# Charge and contact at a nanobody interface with a dTTP/UTP pyrophosphatase

## The chemical problem

The target is a dTTP/UTP pyrophosphatase from Oscillospiraceae, an enzyme that hydrolyses nucleoside triphosphates. The binder is a nanobody of 122 residues. The site it faces mixes charges at close quarters: Arg11, Arg13, Lys80 and Lys144 are basic, while Asp83, Glu133, Glu140 and Asp143 are acidic. Between them lie small or greasy surfaces such as Pro10, Ala139, Tyr142 and Ala149. A binder side chain that satisfies one charge may therefore sit beside another that repels it.

Structures and outcomes alike are computed: every verdict on binding comes from a predicted score for the interface, not from an experiment. Each candidate is compared with the parent sequence, meaning the best design so far. Residues are numbered sequentially along each chain, not by an antibody scheme.

Target sequence: MELILASGSPRRRQLLELYIKDFTVCASDFDEKAVQADTPEQLVEALARGKCLAVAGDHPDCLVVGSDTVVEVDGQVLGKPQDAEDAKRMLRALSGRTHAVHTGVCVSGGGRTESFVDSCKVRFFPLDEEEIERYTATAEPYDKAGAYAIQGRAALWLDRLEGDYYTIMGLPISRTARLIASFLAEKGGKR

Starting binder, the first parent sequence: QVQLQESGGGLVQAGGSLRLSCAASGTDISLDSMGWYRQAPGKEREFVATIDYDGDKVYADSVKGRFTISRDNAKNTVYLQMNSLKPEDTAVYYCAVYPELVLLFEIQKDYWGQGTQVTVSS

Backbone model:
């Protein structure tokens, strides 16, 4: 059975390669703006399912994996900053606090669809204005939800993580691999 | 080693246009996020535009509708088309890349070009 990653993300591709190297990447044209949800967790799961099922519809004989990731503080989803002042606003909202990163994963194949959400709590040290000014003068914030990249300079702000680091990277690979394996075992007809 | 070289700057009258280019080597920009930033004399560097690996674009409010970011992955080059230029756009323009392929055991960092001067006269 051919495996498809329904995501253009290079990070998700690299993470999936830790488990299986032979798969196809297929970009989703799913309308993300049409999705409504009551919580960030429900939103990210619905987005992951939407991306996955959009590709699965065109590939009925394939195993398809979809994923989505959001950054959240106080129930509010943070997107990409629109400019330096917006990036500073987001970083001030995260300063000295615990926020959450939620990643939804969906796997579809053989008439079966399953999804889950993995969440990681991220606590930052208090950030002073000089740190925020220096950071927003770099390239890191402007293409990242929440205005930061944990694997870059923002690593200097990390007080504590609770959960799976790879959820922050965009794919909780250990749980994802186990879910994929359960689909593959079922296709092999053995229990 | 990642290297970025900007070109296409110059002197232009208000209302005019310029196209900046940023040629990259030492990285495959098709998998990267690329951006343009600028710094006017006596001011801090500011964000202008980014394009990610999916082609999603983000612009600073001050340039929306006037500037367009794009890239040519075959030429490993990112562009900034600047139209309807204003004196306030006068700055050194820098290209930057944030390589997305650096994984697991490395601290990711951004890389910068040396800059190209854009001067807009009244």
């Amino acid at each position: 059975m051919e495996l498809i990653l329904a995501s253009g993300s290079p990070r998700r591709r690299q993470l999936l390669e830790l488990y299986i190297k032979d798969f196809t990447v297929c970009a989703s044209d799913f309308d993300e703006k049409a999705v409504q949800a009551d919580t960030p967790e429900q939103l990210v799961e619905a987005l992951a399912r939407g991306k996955c099922l959009a590709v699965a519809g065109d590939h009925p004989d394939c195993l398809v994996v979809g994923s989505d990731t959001v950054v959240e503080v106080d129930g509010q989803v943070l997107g990409k900053p629109q400019d330096a002042e917006d990036a500073k606003r987001m970083l001030r909202a995260l300063s000295g606090r615990t926020h959450a990163v939620h990643t939804g994963v969906c796997v579809s194949g053989g008439g079966r669809t399953e999804s889950f959400v993995d969440s990681c709590k991220v606590r930052f040290f208090p950030l002073d204005e000089e740190e925020i000014e220096r950071y927003t003068a770099t390239a890191e914030p402007y293409d990242k939800a929440g205005a930061y990249a944990i694997q870059g300079r923002a690593a200097l702000w990390l007080d504590r993580l609770e959960g799976d680091y790879y959820t922050i990277m965009g794919l909780p690979i250990s749980r994802t691999a186990r879910l994929i394996a359960s689909f593959l075992a079922e296709k092999g007809g053995k229990r | 080693q990642v290297q970025l070289q900007e070109s296409g700057g110059g002197l232009v009258q208000a209302g005019g246009s310029l196209r900046l280019s940023c040629a990259a080597s030492g990285t495959d920009i098709s998998l990267d996020s690329m951006g343009w930033y600028r710094q006017a004399p006596g001011k801090e560097r500011e964000f202008v535009a980014t394009i990610d690996y999916d082609g999603d674009k983000v612009y600073a409010d001050s340039v929306k509708g006037r500037f367009t970011i794009s890239r040519d992955n075959a030429k490993n080059t990112v562009y900034l088309q600047m139209n309807s230029l204003k004196p306030e756009d006068t700055a050194v323009y820098y290209c930057a890349v944030y390589p997305e392929l650096v994984l697991l055991f490395e601290i990711q960092k951004d890389y910068w070009g040396q800059g190209t001067q854009v001067t807009v006269s009244s």

## Ser33Arg/Tyr53Met/Leu103Trp

In the parent sequence, Ser33 in CDR1 hydrogen-bonds to target Asp143, and Tyr53 in CDR2 lies against target Gly8, Ser9 and Pro10. Leu103 in CDR3 makes only slight contact with target Gln14 and Met169. The Ser33Arg/Tyr53Met/Leu103Trp variant is predicted to bind the target worse, so the parent sequence stays. The model settles on no reliable placement for the new side chains. Arginine is far bulkier than serine and may not fit, but the three mutations cannot be separated.

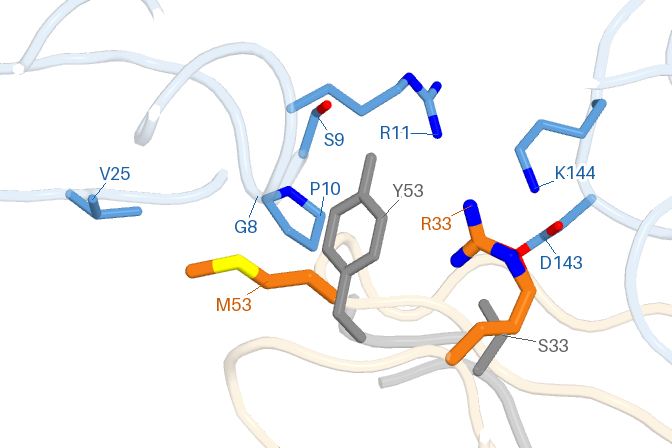
Ser33Arg and Tyr53Met near target Gly8, Ser9, Pro10 and Asp143, with old side chains gray, new ones orange and target residues blue. In every panel, a dashed line is a polar contact in that particular model; the text counts only contacts that most of the models share.

## Leu31Asp/Val58Arg/Tyr59Glu

Leu31 in CDR1 grazes target Pro10 and Arg13. In CDR2, Val58 lightly meets target Lys80, Pro81, Gln82 and Tyr142, and Tyr59 only brushes Gln82. Leu31Asp/Val58Arg/Tyr59Glu binding outlook: likely positive, by a large predicted margin, and all three mutations are carried forward. Asp31 now forms a salt bridge with target Arg13 and rests on Pro10. Arg58 lies along Lys80 and Gln82 despite sharing Lys80's charge, and the backbone of Glu59 hydrogen-bonds to Gln82. Elsewhere, the side chain of binder Arg45 reaches the backbone of target Ala137. The opposite charges of Asp31 and Arg13 probably help, though no single mutation can take the credit.

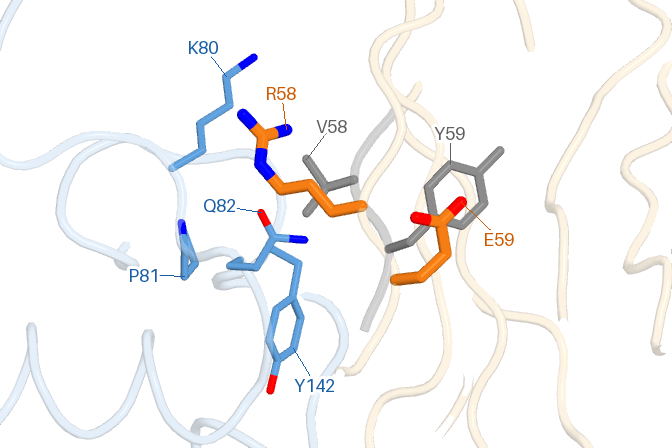
Val58Arg and Tyr59Glu beside target Lys80, Pro81, Gln82 and Tyr142.

## Asp31Phe/Ser33Val/Leu101Asp

Asp31 holds its salt bridge to target Arg13, Ser33 its hydrogen bond to Asp143, and Leu101 in CDR3 covers target Pro10 and Gln14. In the computed ranking, the substitution set Asp31Phe/Ser33Val/Leu101Asp underperforms the parent sequence by a wide margin and is dropped. No dependable arrangement emerges for the new residues. Phenylalanine cannot replace the lost charge, nor valine the lost hydrogen bond, which may explain part of the fall.

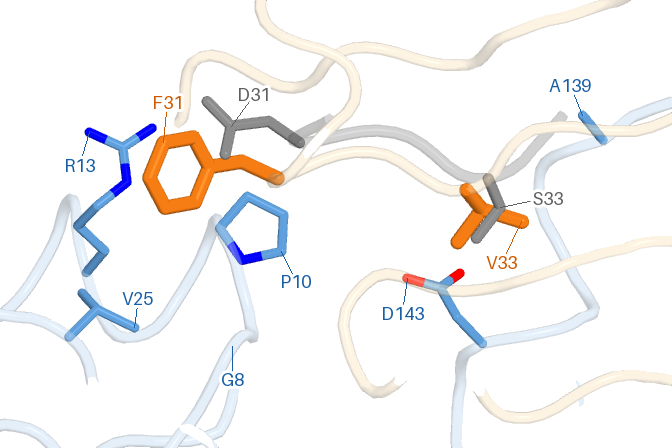
Asp31Phe and Ser33Val near target Pro10, Arg13 and Asp143.

## Ser33Phe/Leu101Met/Asp110Glu

Ser33 and Leu101 keep the contacts just described. Asp110, late in CDR3, hydrogen-bonds through its side chain to the backbone of target Ala139 and pairs with Arg153. The Ser33Phe/Leu101Met/Asp110Glu variant is predicted to bind the target worse, and the parent sequence stands. Phe33 lies against target Tyr142 and Asp143, Met101 against Pro10 and Arg13. Glu110 keeps both of aspartate's polar partners and adds the backbone of Glu140. The likelier weakness is Phe33, which cannot hydrogen-bond to Asp143 through its side chain, but the mutations were not tested apart.

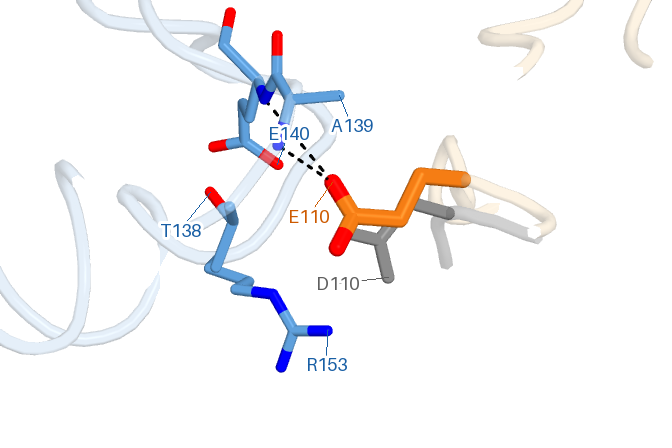
Asp110Glu near target Thr138, Ala139, Glu140 and Arg153.

## Arg58Lys/Tyr98Trp/Leu101Pro

Arg58 lies along target Lys80 and Gln82, Tyr98 in CDR3 rests on Ala139, Glu140 and Ala149, and Leu101 on Pro10 and Gln14. Arg58Lys/Tyr98Trp/Leu101Pro binding outlook: likely negative, and strongly so; nothing is carried forward. Lys58 keeps Lys80 but loses Gln82. Trp98 gains a hydrogen bond to Asp143 yet leaves Ala149, while Pro101 shifts to Gln151. The bond from binder Arg45 to the backbone of target Ala137 also disappears. The new polar contact evidently does not offset these combined changes, and the contacts do not show which matters most.

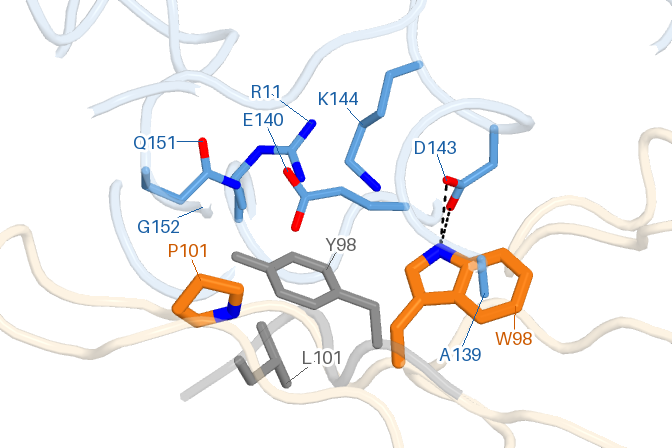
Tyr98Trp and Leu101Pro near target Ala139, Glu140, Asp143 and Gln151.

## Asp31Leu/Arg58Val/Leu101Ile

Asp31 pairs with target Arg13, Arg58 lies along Lys80 and Gln82, and Leu101 covers Pro10 and Gln14. Set against the parent sequence, the substitution set Asp31Leu/Arg58Val/Leu101Ile is expected to underperform it badly, and it is set aside. Leu31 still touches Pro10 but has no charge for Arg13. Val58 keeps contact with Lys80 and Gln82, whereas Ile101 merely grazes Gln14. The missing salt bridge is a plausible cause, although it is not isolated here.

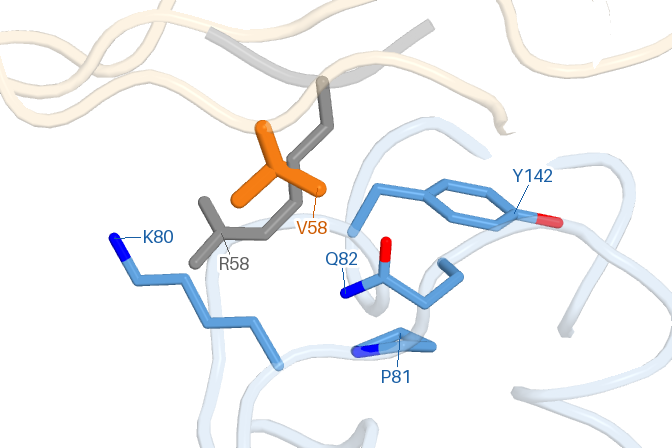
Arg58Val beside target Lys80, Pro81, Gln82 and Tyr142.

## Ser33Arg/Thr50Ser/Arg58Asn

Ser33 hydrogen-bonds to target Asp143, Thr50 in CDR2 lies against Tyr142, and Arg58 spans Lys80 and Gln82. The Ser33Arg/Thr50Ser/Arg58Asn variant is predicted to bind the target much worse, leaving the parent sequence in place. The modelled pose is too uncertain to read individual contacts. Serine and asparagine are both smaller than the residues they replace and may cover less of the target, but the cause remains open.

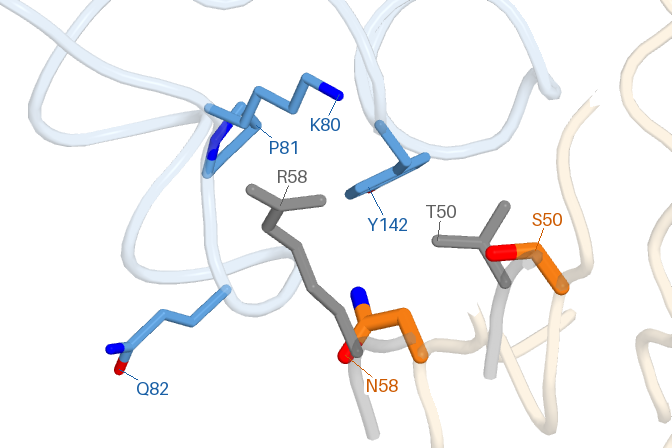
Arg58Asn and Thr50Ser near target Lys80, Pro81, Gln82 and Tyr142.

## Asp52Glu

Asp52 in CDR2 forms a salt bridge with target Lys80 but also sits close to the like-charged Asp143. Asp52Glu binding outlook: likely positive, a plain predicted gain that makes this candidate the new parent sequence. Glu52 keeps the salt bridge and adds packing against both Lys80 and Asp143, while the close approach of like charges is no longer seen. Glutamate has the same charge on a longer side chain, which probably lets it serve Lys80 with less repulsion from Asp143. As the only mutation, it accounts for the predicted gain.

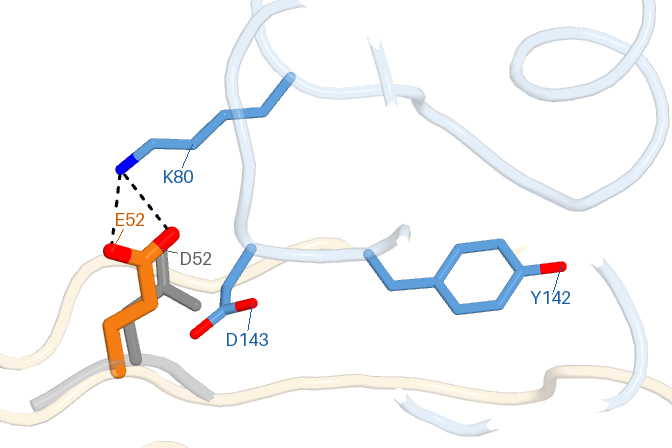
Asp52Glu near target Lys80, Tyr142 and Asp143.

## Tyr98Glu/Leu101Ile/Lys109Arg

Tyr98 rests on target Glu140, Lys144 and Ala149, and Leu101 on Pro10. Lys109, also in CDR3, has no lasting contact with the target. In the computed ranking, the substitution set Tyr98Glu/Leu101Ile/Lys109Arg underperforms the parent sequence by a wide margin and is not kept. Glu98 pairs with Lys144 but lies near acidic Glu140 and Asp143, and repulsion there may outweigh the salt bridge. Ile101 makes only light contacts, and Arg109 still has none that last.

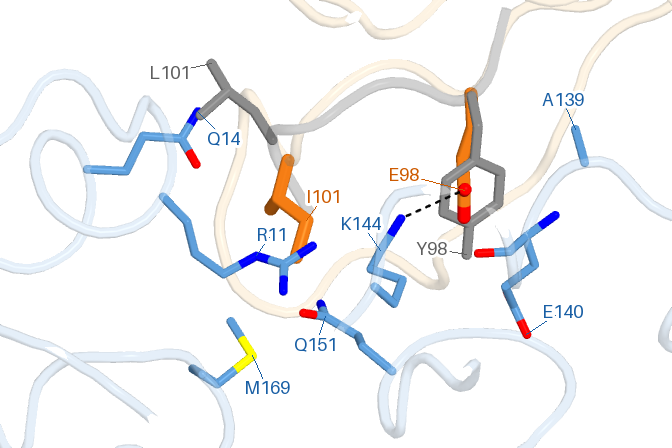
Tyr98Glu and Leu101Ile near target Gln14, Glu140, Lys144 and Gln151.

## Tyr98Glu/Leu101Ile/Val102Pro

Tyr98 and Leu101 start from the same contacts, and Val102 in CDR3 only skims target Gln14 and Met169. The Tyr98Glu/Leu101Ile/Val102Pro variant is predicted to bind the target worse, so the parent sequence remains. Glu98 again pairs with Lys144 while crowding Glu140 and Asp143. Ile101 and Pro102 each touch Gln14 only slightly. The like charges around residue 98 offer a reasonable explanation, but this set alone cannot prove it.

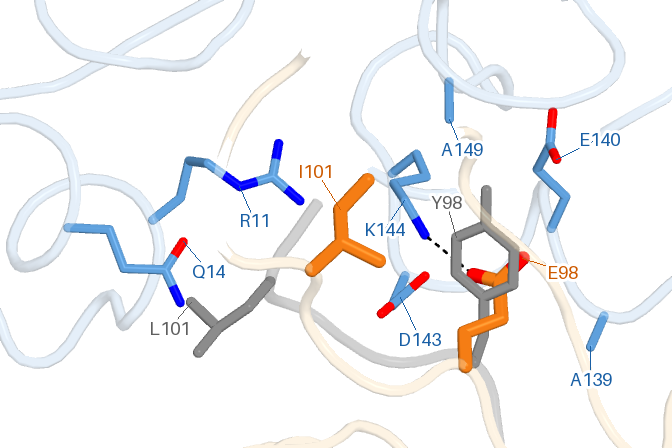
Tyr98Glu and Leu101Ile near target Gln14, Glu140, Asp143 and Lys144.

## Tyr98Glu

Here the mutation at position 98 stands alone, replacing a tyrosine that covers target Glu140, Lys144 and Ala149. Tyr98Glu binding outlook: likely negative, with a large predicted loss, and the parent sequence is retained. Glu98 gains a salt bridge with Lys144, loses Ala149 and approaches Glu140 and Asp143. The loss now belongs to this mutation. It is consistent with one favorable charge pair failing to repay the lost aromatic surface and the new repulsion.

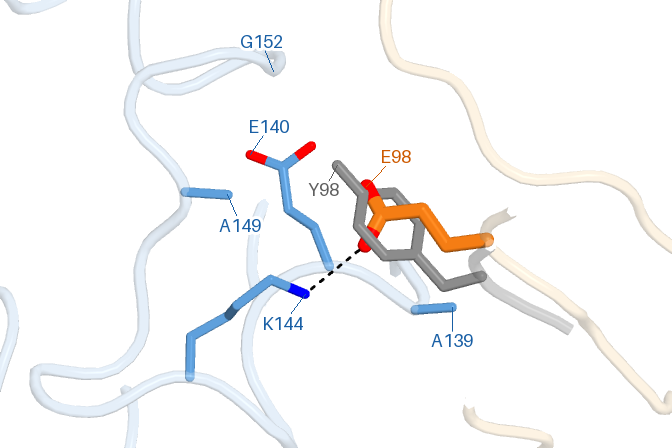
Tyr98Glu near target Glu140, Lys144 and Ala149.

## Tyr98Glu/Leu101Ile/Phe105Gly

Tyr98 and Leu101 have the contacts already given, while Phe105 in CDR3 makes no persistent contact with the target. Against the parent sequence, the substitution set Tyr98Glu/Leu101Ile/Phe105Gly is predicted to underperform, and it is discarded. Glu98 pairs with Lys144 and sits near Glu140, as before. Ile101 only skims Arg13 and Gln14, and Gly105 remains without a steady partner. The loss fits that of Tyr98Glu alone, though the other two mutations may contribute.

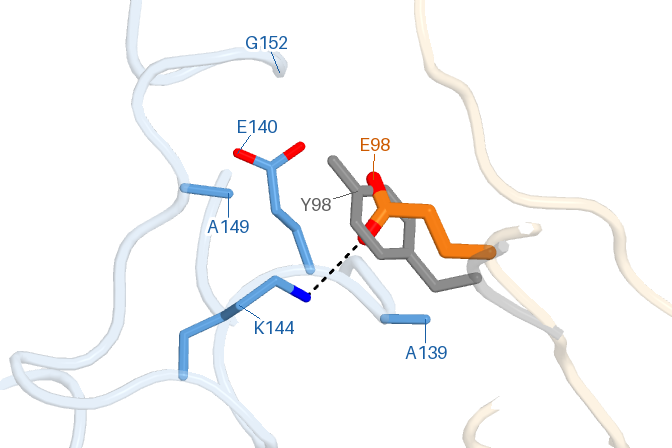
Tyr98Glu near target Ala139, Glu140, Lys144 and Ala149.

## Leu101Ile/Val102Pro/Leu104Pro

Leu101 rests on target Pro10, Val102 skims Gln14 and Met169, and Leu104 has no steady contact with the target. The Leu101Ile/Val102Pro/Leu104Pro variant is predicted to bind the target better, a plain gain, and becomes the parent sequence. Ile101 now lies against Gln14, while neither proline keeps a lasting contact. These small changes do not explain the improvement, and the credit cannot be divided among the three mutations.

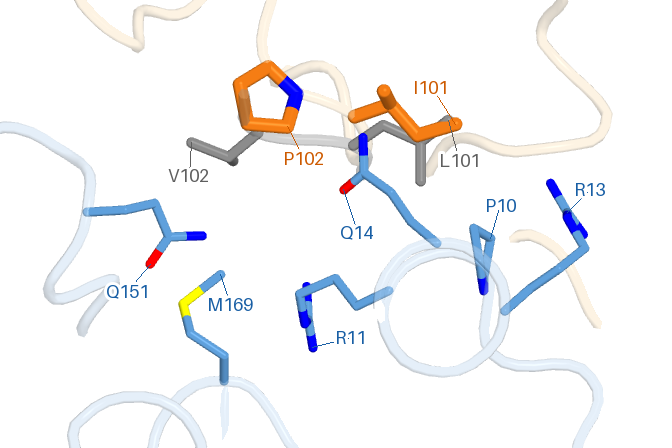
Leu101Ile and Val102Pro near target Pro10, Arg13, Gln14 and Met169.

## Glu100Leu

Glu100 in CDR3 lies against target Pro10 and Arg11, forms a salt bridge with Arg11 and sits near like-charged Asp143. Glu100Leu binding outlook: likely negative, by a large margin, so glutamate stays. Leu100 still covers Pro10 and Arg11 and adds Gln14, yet it cannot pair with Arg11's charge. Since the packing survives, losing that salt bridge is the probable reason, even though repulsion from Asp143 goes with it.

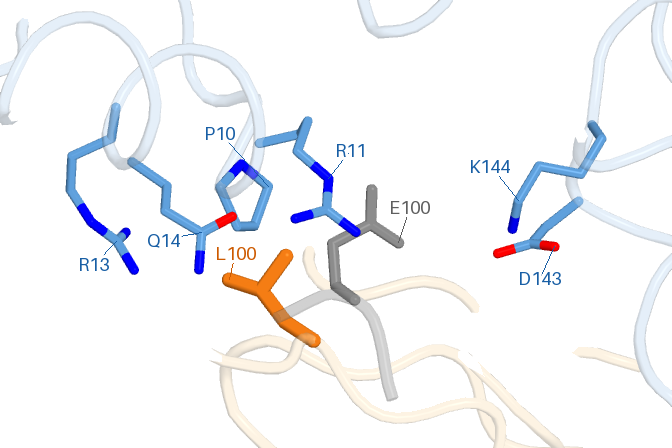
Glu100Leu near target Pro10, Arg11, Gln14 and Asp143.

## Tyr53Phe/Arg58Tyr/Ala96Glu

Tyr53 covers target Gly8, Ser9 and Pro10, and its side chain hydrogen-bonds to the backbone of Ser9. Arg58 lies against Lys80 and bonds to the backbone of Tyr142, while Ala96 in CDR3 slightly touches Ala139. In the computed ranking, the substitution set Tyr53Phe/Arg58Tyr/Ala96Glu falls far below the parent sequence and is rejected. The model gives no trustworthy placement for the new residues. Phenylalanine lacks the hydroxyl of tyrosine and so cannot keep the bond to Ser9, one possible contribution among three.

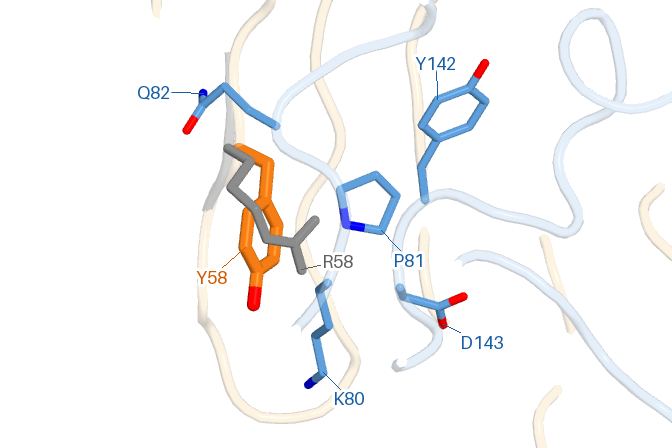
Arg58Tyr, laid onto the earlier design's pose, near target Lys80, Gln82, Tyr142 and Asp143.

## The resulting design

The best design overall is the Leu101Ile/Val102Pro/Leu104Pro candidate, which also carries Leu31Asp, Val58Arg, Tyr59Glu and Asp52Glu. It is predicted to bind far better than the starting binder, with a confidently modelled interface.

Final binder: QVQLQESGGGLVQAGGSLRLSCAASGTDISDDSMGWYRQAPGKEREFVATIEYDGDKREADSVKGRFTISRDNAKNTVYLQMNSLKPEDTAVYYCAVYPEIPLPFEIQKDYWGQGTQVTVSS

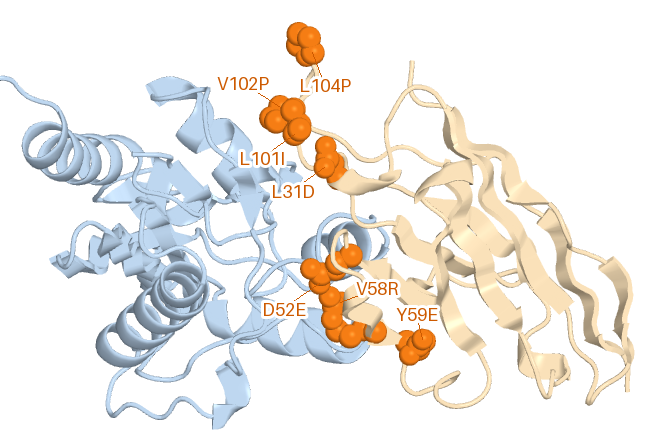
The whole final complex, with the target pale blue, the binder pale orange and the side chains that differ from the start shown as orange spheres.

## What this target wants from a binder

The predictions favor acids placed opposite the target's basic residues. The clearest cases are Glu52 facing Lys80 and Glu100 facing Arg11, each supported by a mutation tested alone. Asp31 facing Arg13 fits the same pattern, but its replacements always came in company.

Acid is not welcome everywhere. Position 98, beside Glu140 and Asp143, favors tyrosine over glutamate even though Lys144 is within reach; tryptophan also fared poorly there, though only in combination. Position 33 favors small, polar serine next to Asp143: arginine, valine and phenylalanine all appear in weaker candidates, never alone. Tyr53 seems worth keeping for both its ring and its hydroxyl, with the same caution.

Arg58 is favored over the valine, lysine, asparagine and tyrosine tried, again only in sets, and despite its closeness to Lys80. Position 101 tolerates isoleucine in the best design, so the losses that included it need not be its fault. The prolines at 102 and 104 arrived in a favorable set whose contacts do not explain the gain.

The predictions therefore advise against removing a charge that has an opposite partner, adding an acid beside Glu140 and Asp143, or judging a mutation by one new contact alone.